The target was the Ner winged helix-turn-helix DNA-binding domain-containing protein from Neisseriaceae.

Target sequence: MNSEKIYQELNKRGYNASIIAEAINVLPQSVAVVIRTGKGSKRIATAISAAMDKKLEDVFPFYREKANKKAHTQQRATSLKEKISRLEAA

Starting minibinder: GPMTAREVLEELKARMIEAGAGPMRPFIDELLRQHPRPTYEEAFVLIHEIQEEAARVYEGDFALLDRLEAIFDEAQPKLAEAHREYRRLRAAQ

The predicted pose of the binder on its target:
Amino acid sequence: MNSEKIYQELNKRGYNASIIAEAINVLPQSVAVVIRTGKGSKRIATAISAAMDKKLEDVFPFYREKANKKAHTQQRATSLKEKISRLEAA
Amino acid sequence: GPMTAREVLEELKARMIEAGAGPMRPFIDELLRQHPRPTYEEAFVLIHEIQEEAARVYEGDFALLDRLEAIFDEAQPKLAEAHREYRRLRAAQ
Repeated sequence: MNSEKIYQELNKRGYNASIIAEAINVLPQSVAVVIRTGKGSKRIATAISAAMDKKLEDVFPFYREKANKKAHTQQRATSLKEKISRLEAA
Repeated sequence: GPMTAREVLEELKARMIEAGAGPMRPFIDELLRQHPRPTYEEAFVLIHEIQEEAARVYEGDFALLDRLEAIFDEAQPKLAEAHREYRRLRAAQ
């Protein structure tokens, strides 16, 4: 989701960077940087998404891709462990 | 008094090295050389830049990145608290 849409959705719900920053004890500029870049602090991104009543990964695709990469690595590691176990059992 | 923005960044560096991100030292040191006395506003940008570089450098090292994420998440409130205390003391003068 782009920055303009995020600000629009926040404003519609009565939120802004300053309100989010107060709620989670960070600087407003830290919130603004996450909105602008779409990445960085997961804690801040989660707070922004919650303020929009949306899932983190729906607002910030970066975190969806990060989760997908982690899941893929874990799946491939599990598959390899099974292969190693079969060889050691032989 | 309150922690300076520089001191927050120095603590961040030390914690990252302790967590296993020693290779990040030259990158962080160069940022601090370019910004020897950062404002609190500048420091939050620098934390973001450090986090982005760590994500690039350690892509795929999920255990290290999880440890670093906790460190970054703790640094942001620490910077905000230092900034509030600084402003409170100035208002009292």

All structures and binding effects here were predicted by computer, and none was measured in a lab.

Asp66 to Thr plus Arg84 to Leu, against the starting binder, was predicted to be far weaker. Asp66 had formed a salt bridge with target Lys70, and Arg84 a hydrogen bond with target Asn25. Losing those polar links may have mattered, but the variant could not be placed reliably on the target.

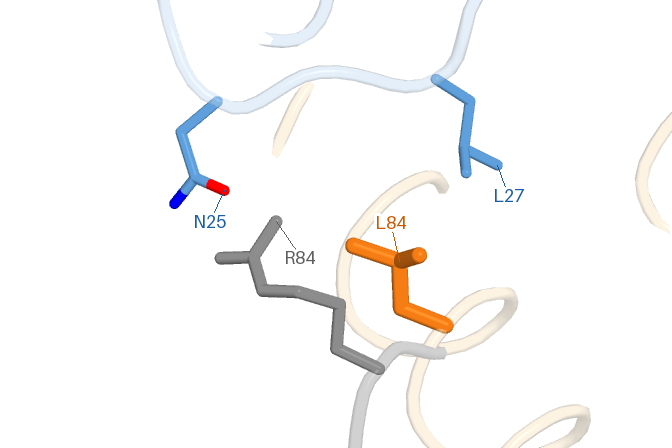
Arg84 to Leu is shown near target Asn25 and Leu27, with the old side chain gray, the new one orange and target residues blue. In every panel, a dashed line is a polar contact in that particular model; the discussion ignores those that don't recur across predictions.

All told, the variant with His48 to Tyr and Gln76 to His was predicted to bind more weakly than the start. His48 had rested on target Val33, while Gln76 had touched target Val26 and hydrogen-bonded to target Ser30. No dependable pose emerged to show which mutation was responsible.

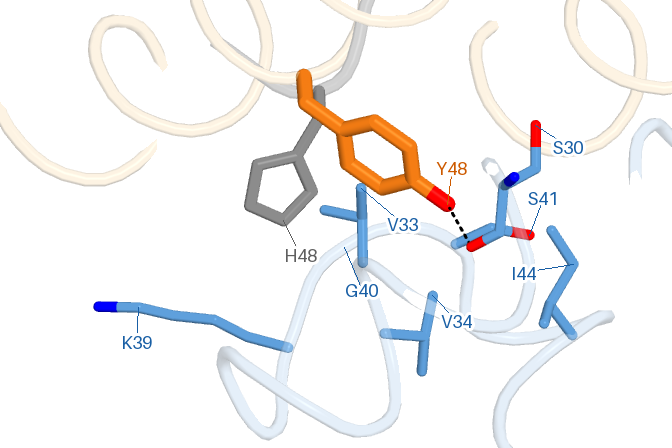
His48 to Tyr is shown with target residues including Val33, Val34 and Lys39.

In this binder, Gln51 to His with Ala55 to Asp greatly boosted predicted binding. His51 kept the hydrogen bond to the backbone of target Gly40 and packed against target Ser41. Where Ala55 had lacked a steady partner, Asp55 reached the target's Phe62 and formed a salt bridge with its Lys66. That charge pair plausibly helped, though it was not tested alone. Both mutations entered the working design.

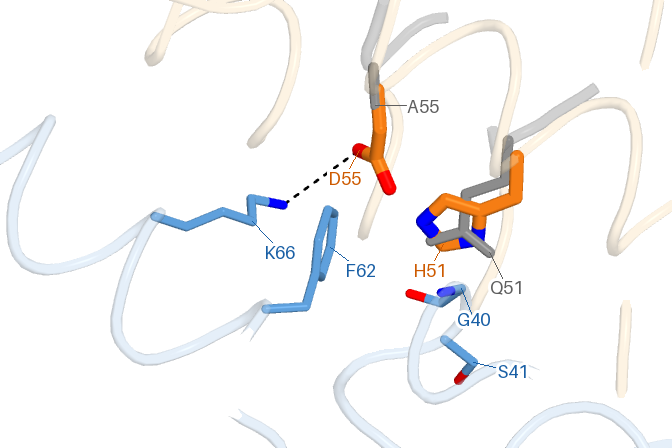
Gln51 to His and Ala55 to Asp are shown with target Gly40, Ser41, Phe62 and Lys66.

The binder with Glu69 to Asp and Gln76 to Tyr was expected to bind less avidly than the working design. Asp69 traded a hydrogen bond to the backbone of target Lys42 for a salt bridge with target Lys66. Tyr76 spread over target Val26, Ser30, Ser41 and Ile44 but gave up the hydrogen bond to Ser30. Binder His51 also lost its bond to target Gly40, so the larger ring may have disturbed the polar fit.

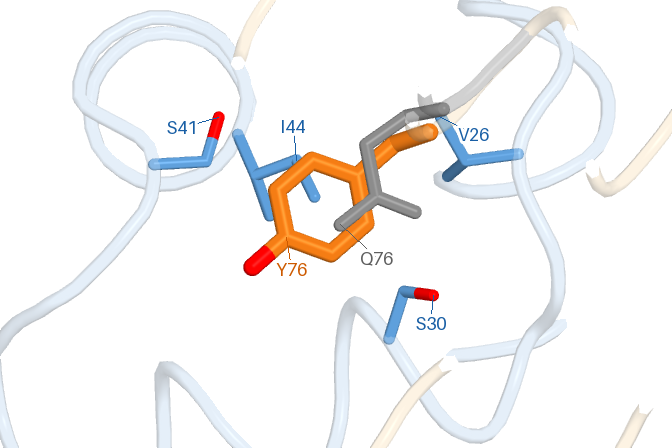
Gln76 to Tyr is shown with target Val26, Ser30, Ser41 and Ile44.

Asp66 to Asn plus Glu69 to Phe, against the working design, was computed to be much weaker. The pair removed acids that had engaged target Lys70 and the backbone of target Lys42. Less negative charge might suit this lysine-rich surface poorly, but there was no trustworthy pose to confirm it.

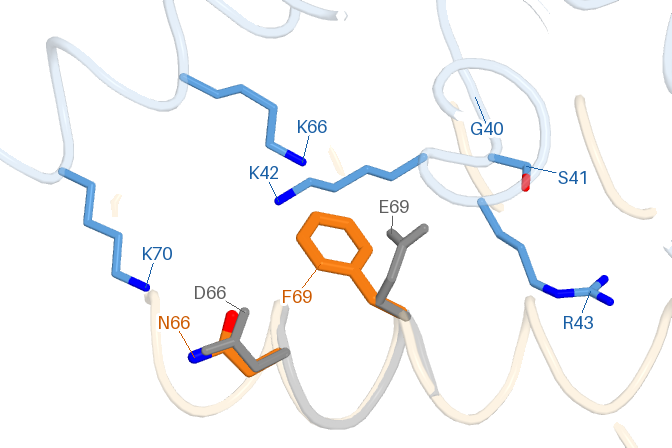
Glu69 to Phe and Asp66 to Asn are overlaid on the earlier design's pose near target Lys42, Lys66 and Lys70.

Overall, the variant with Glu41 to Asp and Arg84 to Glu was predicted to bind more weakly. Glu41 had lain against target Gln29, which the shorter Asp only grazed. Glu84 lost the hydrogen bond to target Asn25 and found no steady replacement. The two effects could not be separated.

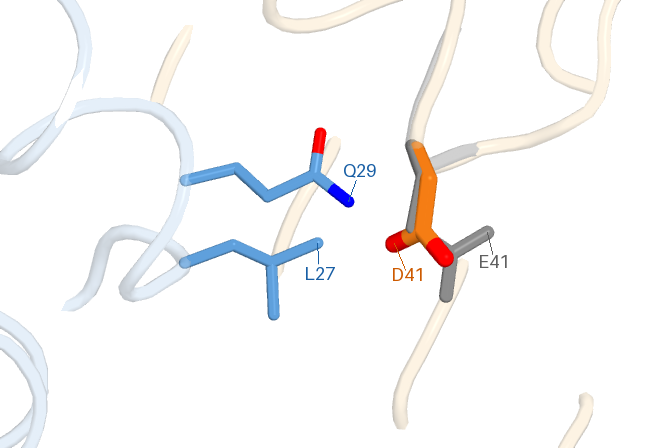
Glu41 to Asp is shown with target Leu27 and Gln29.

In the working design, Pro77 to Val with His83 to Trp boosted modelled binding. Pro77 had packed against target Asn25, whereas Val77 only brushed that area. Trp83 stayed on target Leu27, and binder Glu81 gained a hydrogen bond to target Asn25. Removing a proline may have steadied helix 4, and an indole may cover leucine better. Both mutations were carried forward.

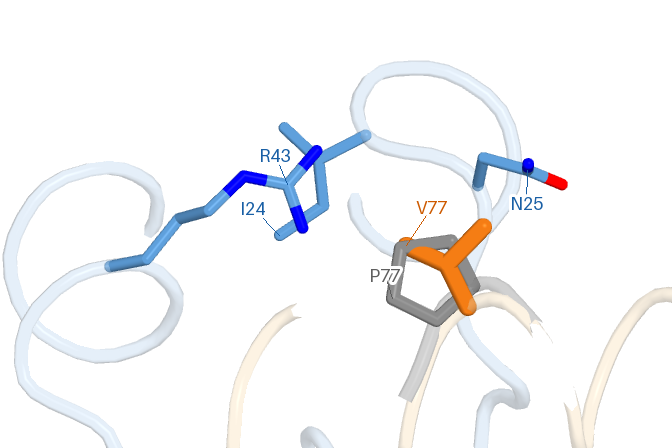
Pro77 to Val is shown with target Ile24, Asn25 and Arg43.

The binder with His48 to Trp was expected to bind far less avidly than the working design. His48, in helix 3, had contacted target Val33 and Thr37 and hydrogen-bonded to the latter. Trp kept only the valine, and binder His51 lost its bond to target Gly40. The bulky indole probably fitted poorly, and salt bridges gained elsewhere did not compensate.

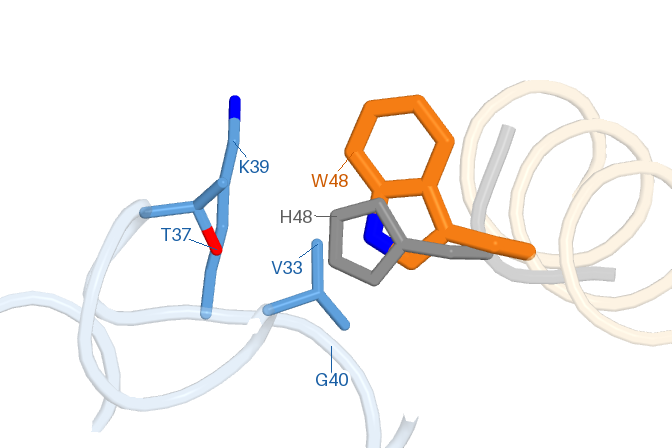
His48 to Trp is shown with target Val33, Thr37, Lys39 and Gly40.

Phe44 to Ala, against the working design, was predicted to be far stronger. Phe44 had leaned on target Leu27 and Gln29, while Ala sat against target Gln29 and Ser30. Binder Val45 now reached target Gln29 too, and binder Asp66 and Asp73 bonded to target Lys70 and Ser41, respectively. The smaller side chain likely let helix 3 settle more comfortably, and it joined the working design.

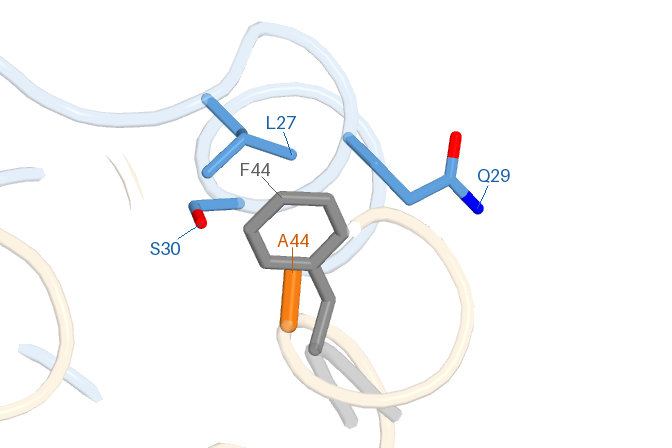
Phe44 to Ala is shown with target Leu27, Gln29 and Ser30.

All told, the Arg84 to Asp variant was predicted to bind about the same, and it was not kept. The hydrogen bond to target Asn25 dwindled to a glancing contact, suggesting that this bond from helix 4 contributed little here.

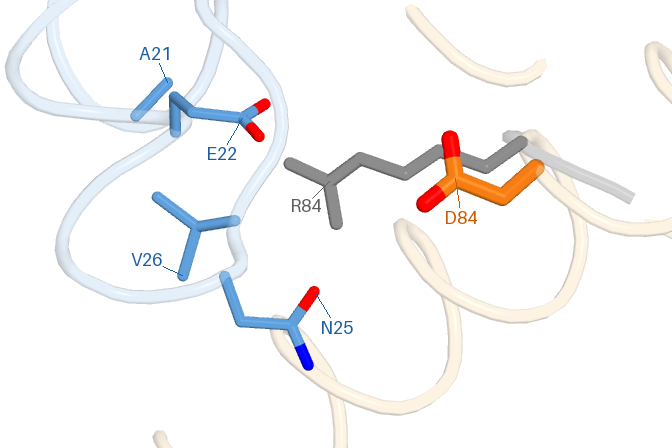
Arg84 to Asp is shown with target Ala21, Glu22, Asn25 and Val26.

In this binder, Pro36 to Arg with Val77 to Glu did not appreciably alter computed binding. Binder position 36, in a loop, had no steady target contact before or after. Glu77 turned a faint touch into a salt bridge with target Arg43, but exposed charge pairs often barely repay the cost of shedding water, which may have applied here.

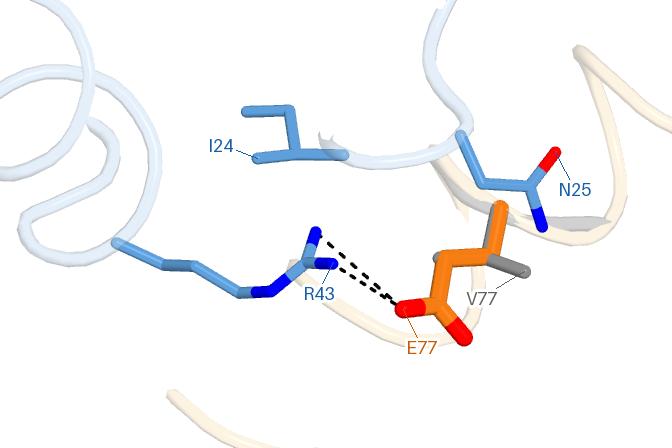
Val77 to Glu is shown with target Ile24, Asn25 and Arg43.

The binder with Val45 to Leu and Ala80 to Met was expected to bind about as avidly as the working design. Position 45 shifted from target Gln29 to target Val33, and Met80 extended beyond target Val26 to its neighbors Asn25 and Leu27. Binder Ala44 and Trp83 each lost some packing, perhaps offsetting the gains.

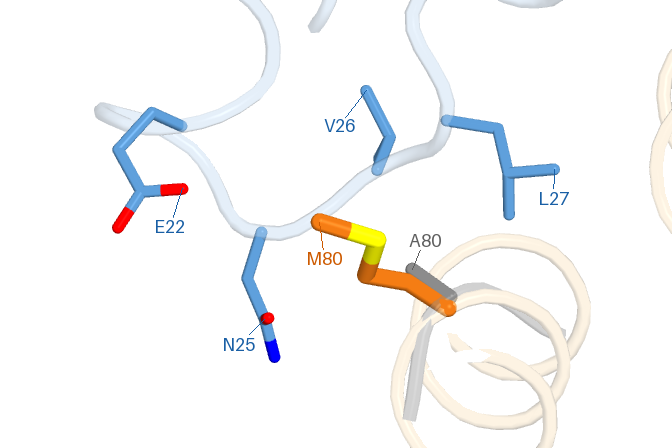
Ala80 to Met is shown with target Glu22, Asn25, Val26 and Leu27.

Glu59 to His plus Trp83 to Val, against the working design, came out roughly equivalent in predicted binding. The binder's loop lost its salt bridge to target Lys69, and Val83 held target Leu27 without reaching the adjacent Pro28. Neither that bridge nor the large ring appeared essential.

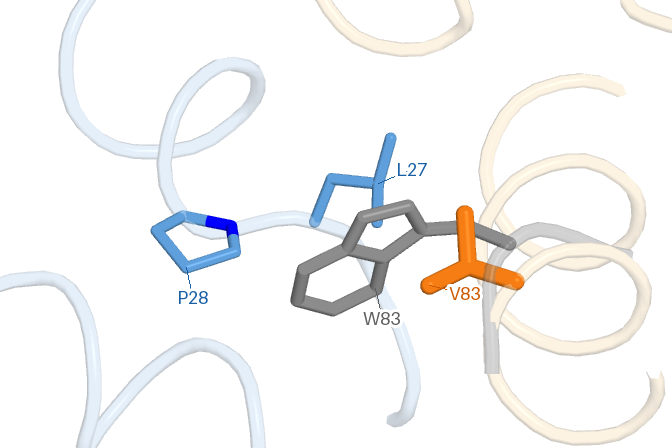
Trp83 to Val is shown with target Leu27 and Pro28.

On balance, the variant with binder Phe62 to Pro and Ala63 to Glu was modelled as binding much the same. Pro62 still lay against target Lys70 and Thr73, and position 63 remained without a steady partner. Proline is often tolerated near the start of a helix, which may explain the result.

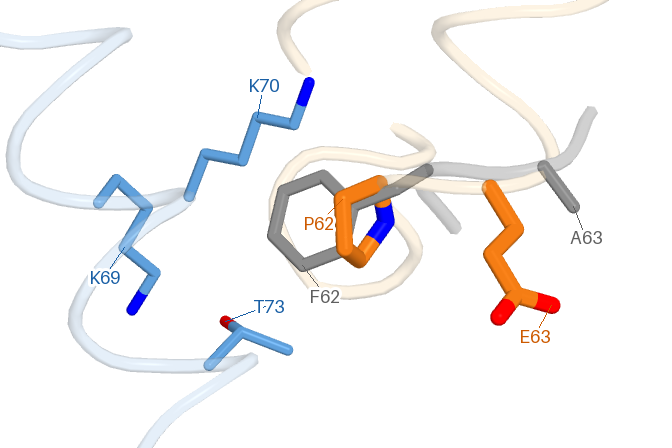
Phe62 to Pro and Ala63 to Glu are shown with target Lys69, Lys70 and Thr73.

In the working design, His51 to Gln with Val77 to Ile left predicted binding essentially unchanged. Gln51 kept contact with target Gly40 but not target Ser41, while Ile77 made fuller contact with target Arg43. This hinted that Asp55 had mattered more than His51 in their joint gain, although Ile77 could have masked a loss.

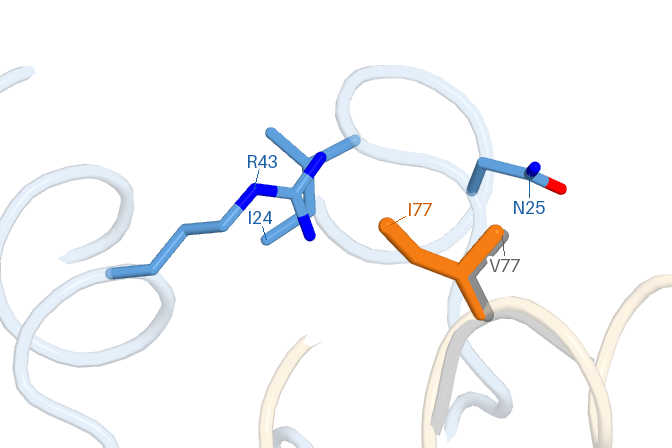
Val77 to Ile is shown with target Ile24, Asn25 and Arg43.

The binder with Glu69 to Asp alone was expected to bind about as tightly as the working design. The shorter acid lost the backbone bond to target Lys42 and only skimmed target Lys66. That pointed toward Tyr76 as the trouble in the earlier pairing, though the surrounding design had since changed.

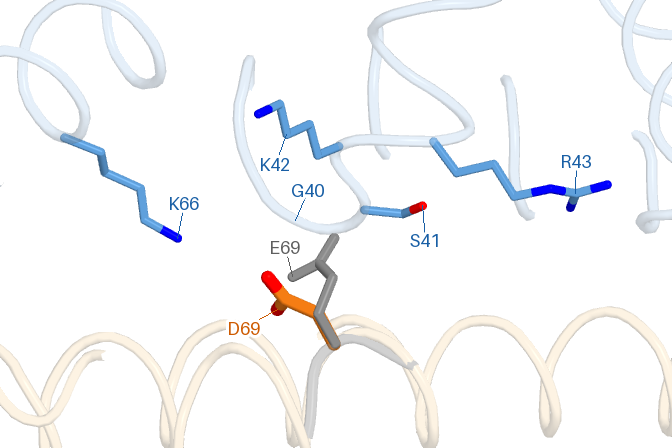
Glu69 to Asp is shown with target residues including Lys42, Arg43 and Lys66.

Asp73 to Asn plus Arg84 to Pro, against the working design, was computed to be about equivalent. Asn73 preserved the hydrogen bond to target Ser41 and the packing against target Arg43, so the charge seemed dispensable. Pro84 let go of target Asn25, again with no evident cost.

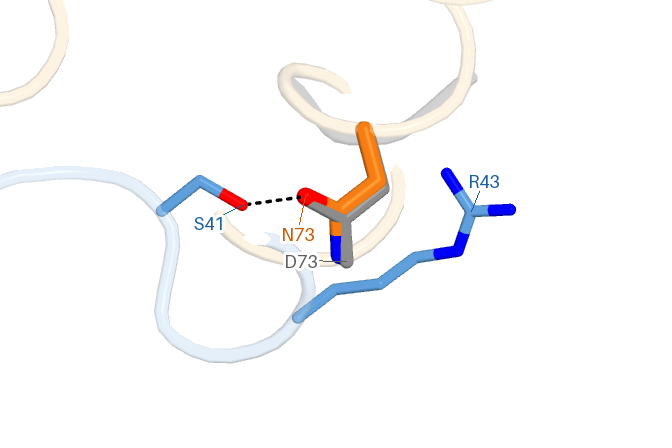
Asp73 to Asn is shown with target Ser41 and Arg43.

All told, the variant with His48 to Tyr and binder Phe62 to Trp was predicted to bind much like the working design. Tyr48 lost the hydrogen bond to target Thr37 but lay against target Val33, Thr37, Lys39 and Gly40. Trp62 added contacts with target Lys66 and Lys69 and a hydrogen bond to target Thr73. Both mutations may have been neutral, or they may have cancelled out.

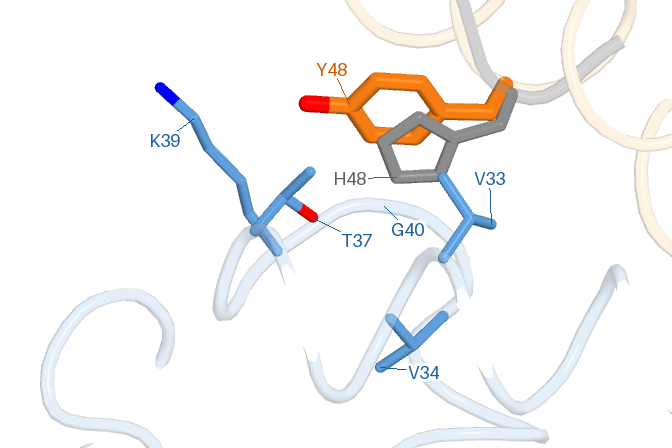
His48 to Tyr is shown with target Val33, Val34, Thr37, Lys39 and Gly40.

The best design overall carried Phe44 to Ala, Gln51 to His, Ala55 to Asp, Pro77 to Val and His83 to Trp. It had a confidently modelled interface and was predicted to bind far better than the start.

Final sequence: GPMTAREVLEELKARMIEAGAGPMRPFIDELLRQHPRPTYEEAAVLIHEIHEEADRVYEGDFALLDRLEAIFDEAQVKLAEAWREYRRLRAAQ

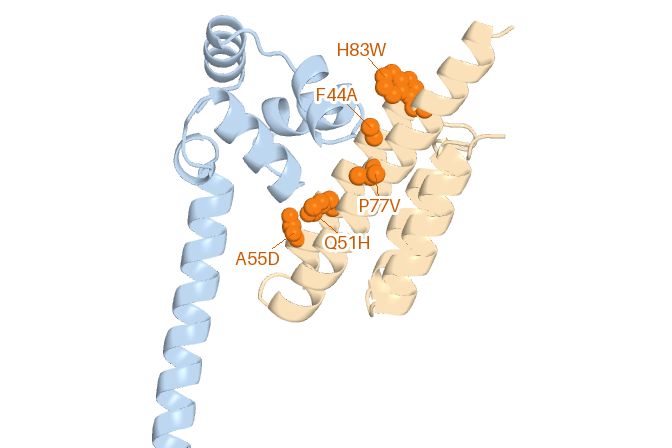
The final complex is shown with the target pale blue, the binder pale orange and side chains that differ from the start as orange spheres.

For this target, the predictions favored an interface built on binder helices 3 and 4. The clearest preferences were on helix 3: a small side chain at 44 against target Gln29 and Ser30, and His rather than Trp at 48 beside target Val33 and Thr37. His51 by the target's Gly40 loop and Asp55 facing its Lys66 were favored as a pair.

On helix 4, the predictions favored Val77 together with Trp83 over target Leu27, although both positions accepted alternatives. The best design also kept Gln76 and Asp73 hydrogen-bonded to target Ser30 and Ser41, while binder positions 62, 80 and 84 tolerated variety. The changes to avoid were Phe at 44, Trp at 48, removing the acids at 66 and 69 together, and possibly a ring at 76, which was tested only alongside other mutations.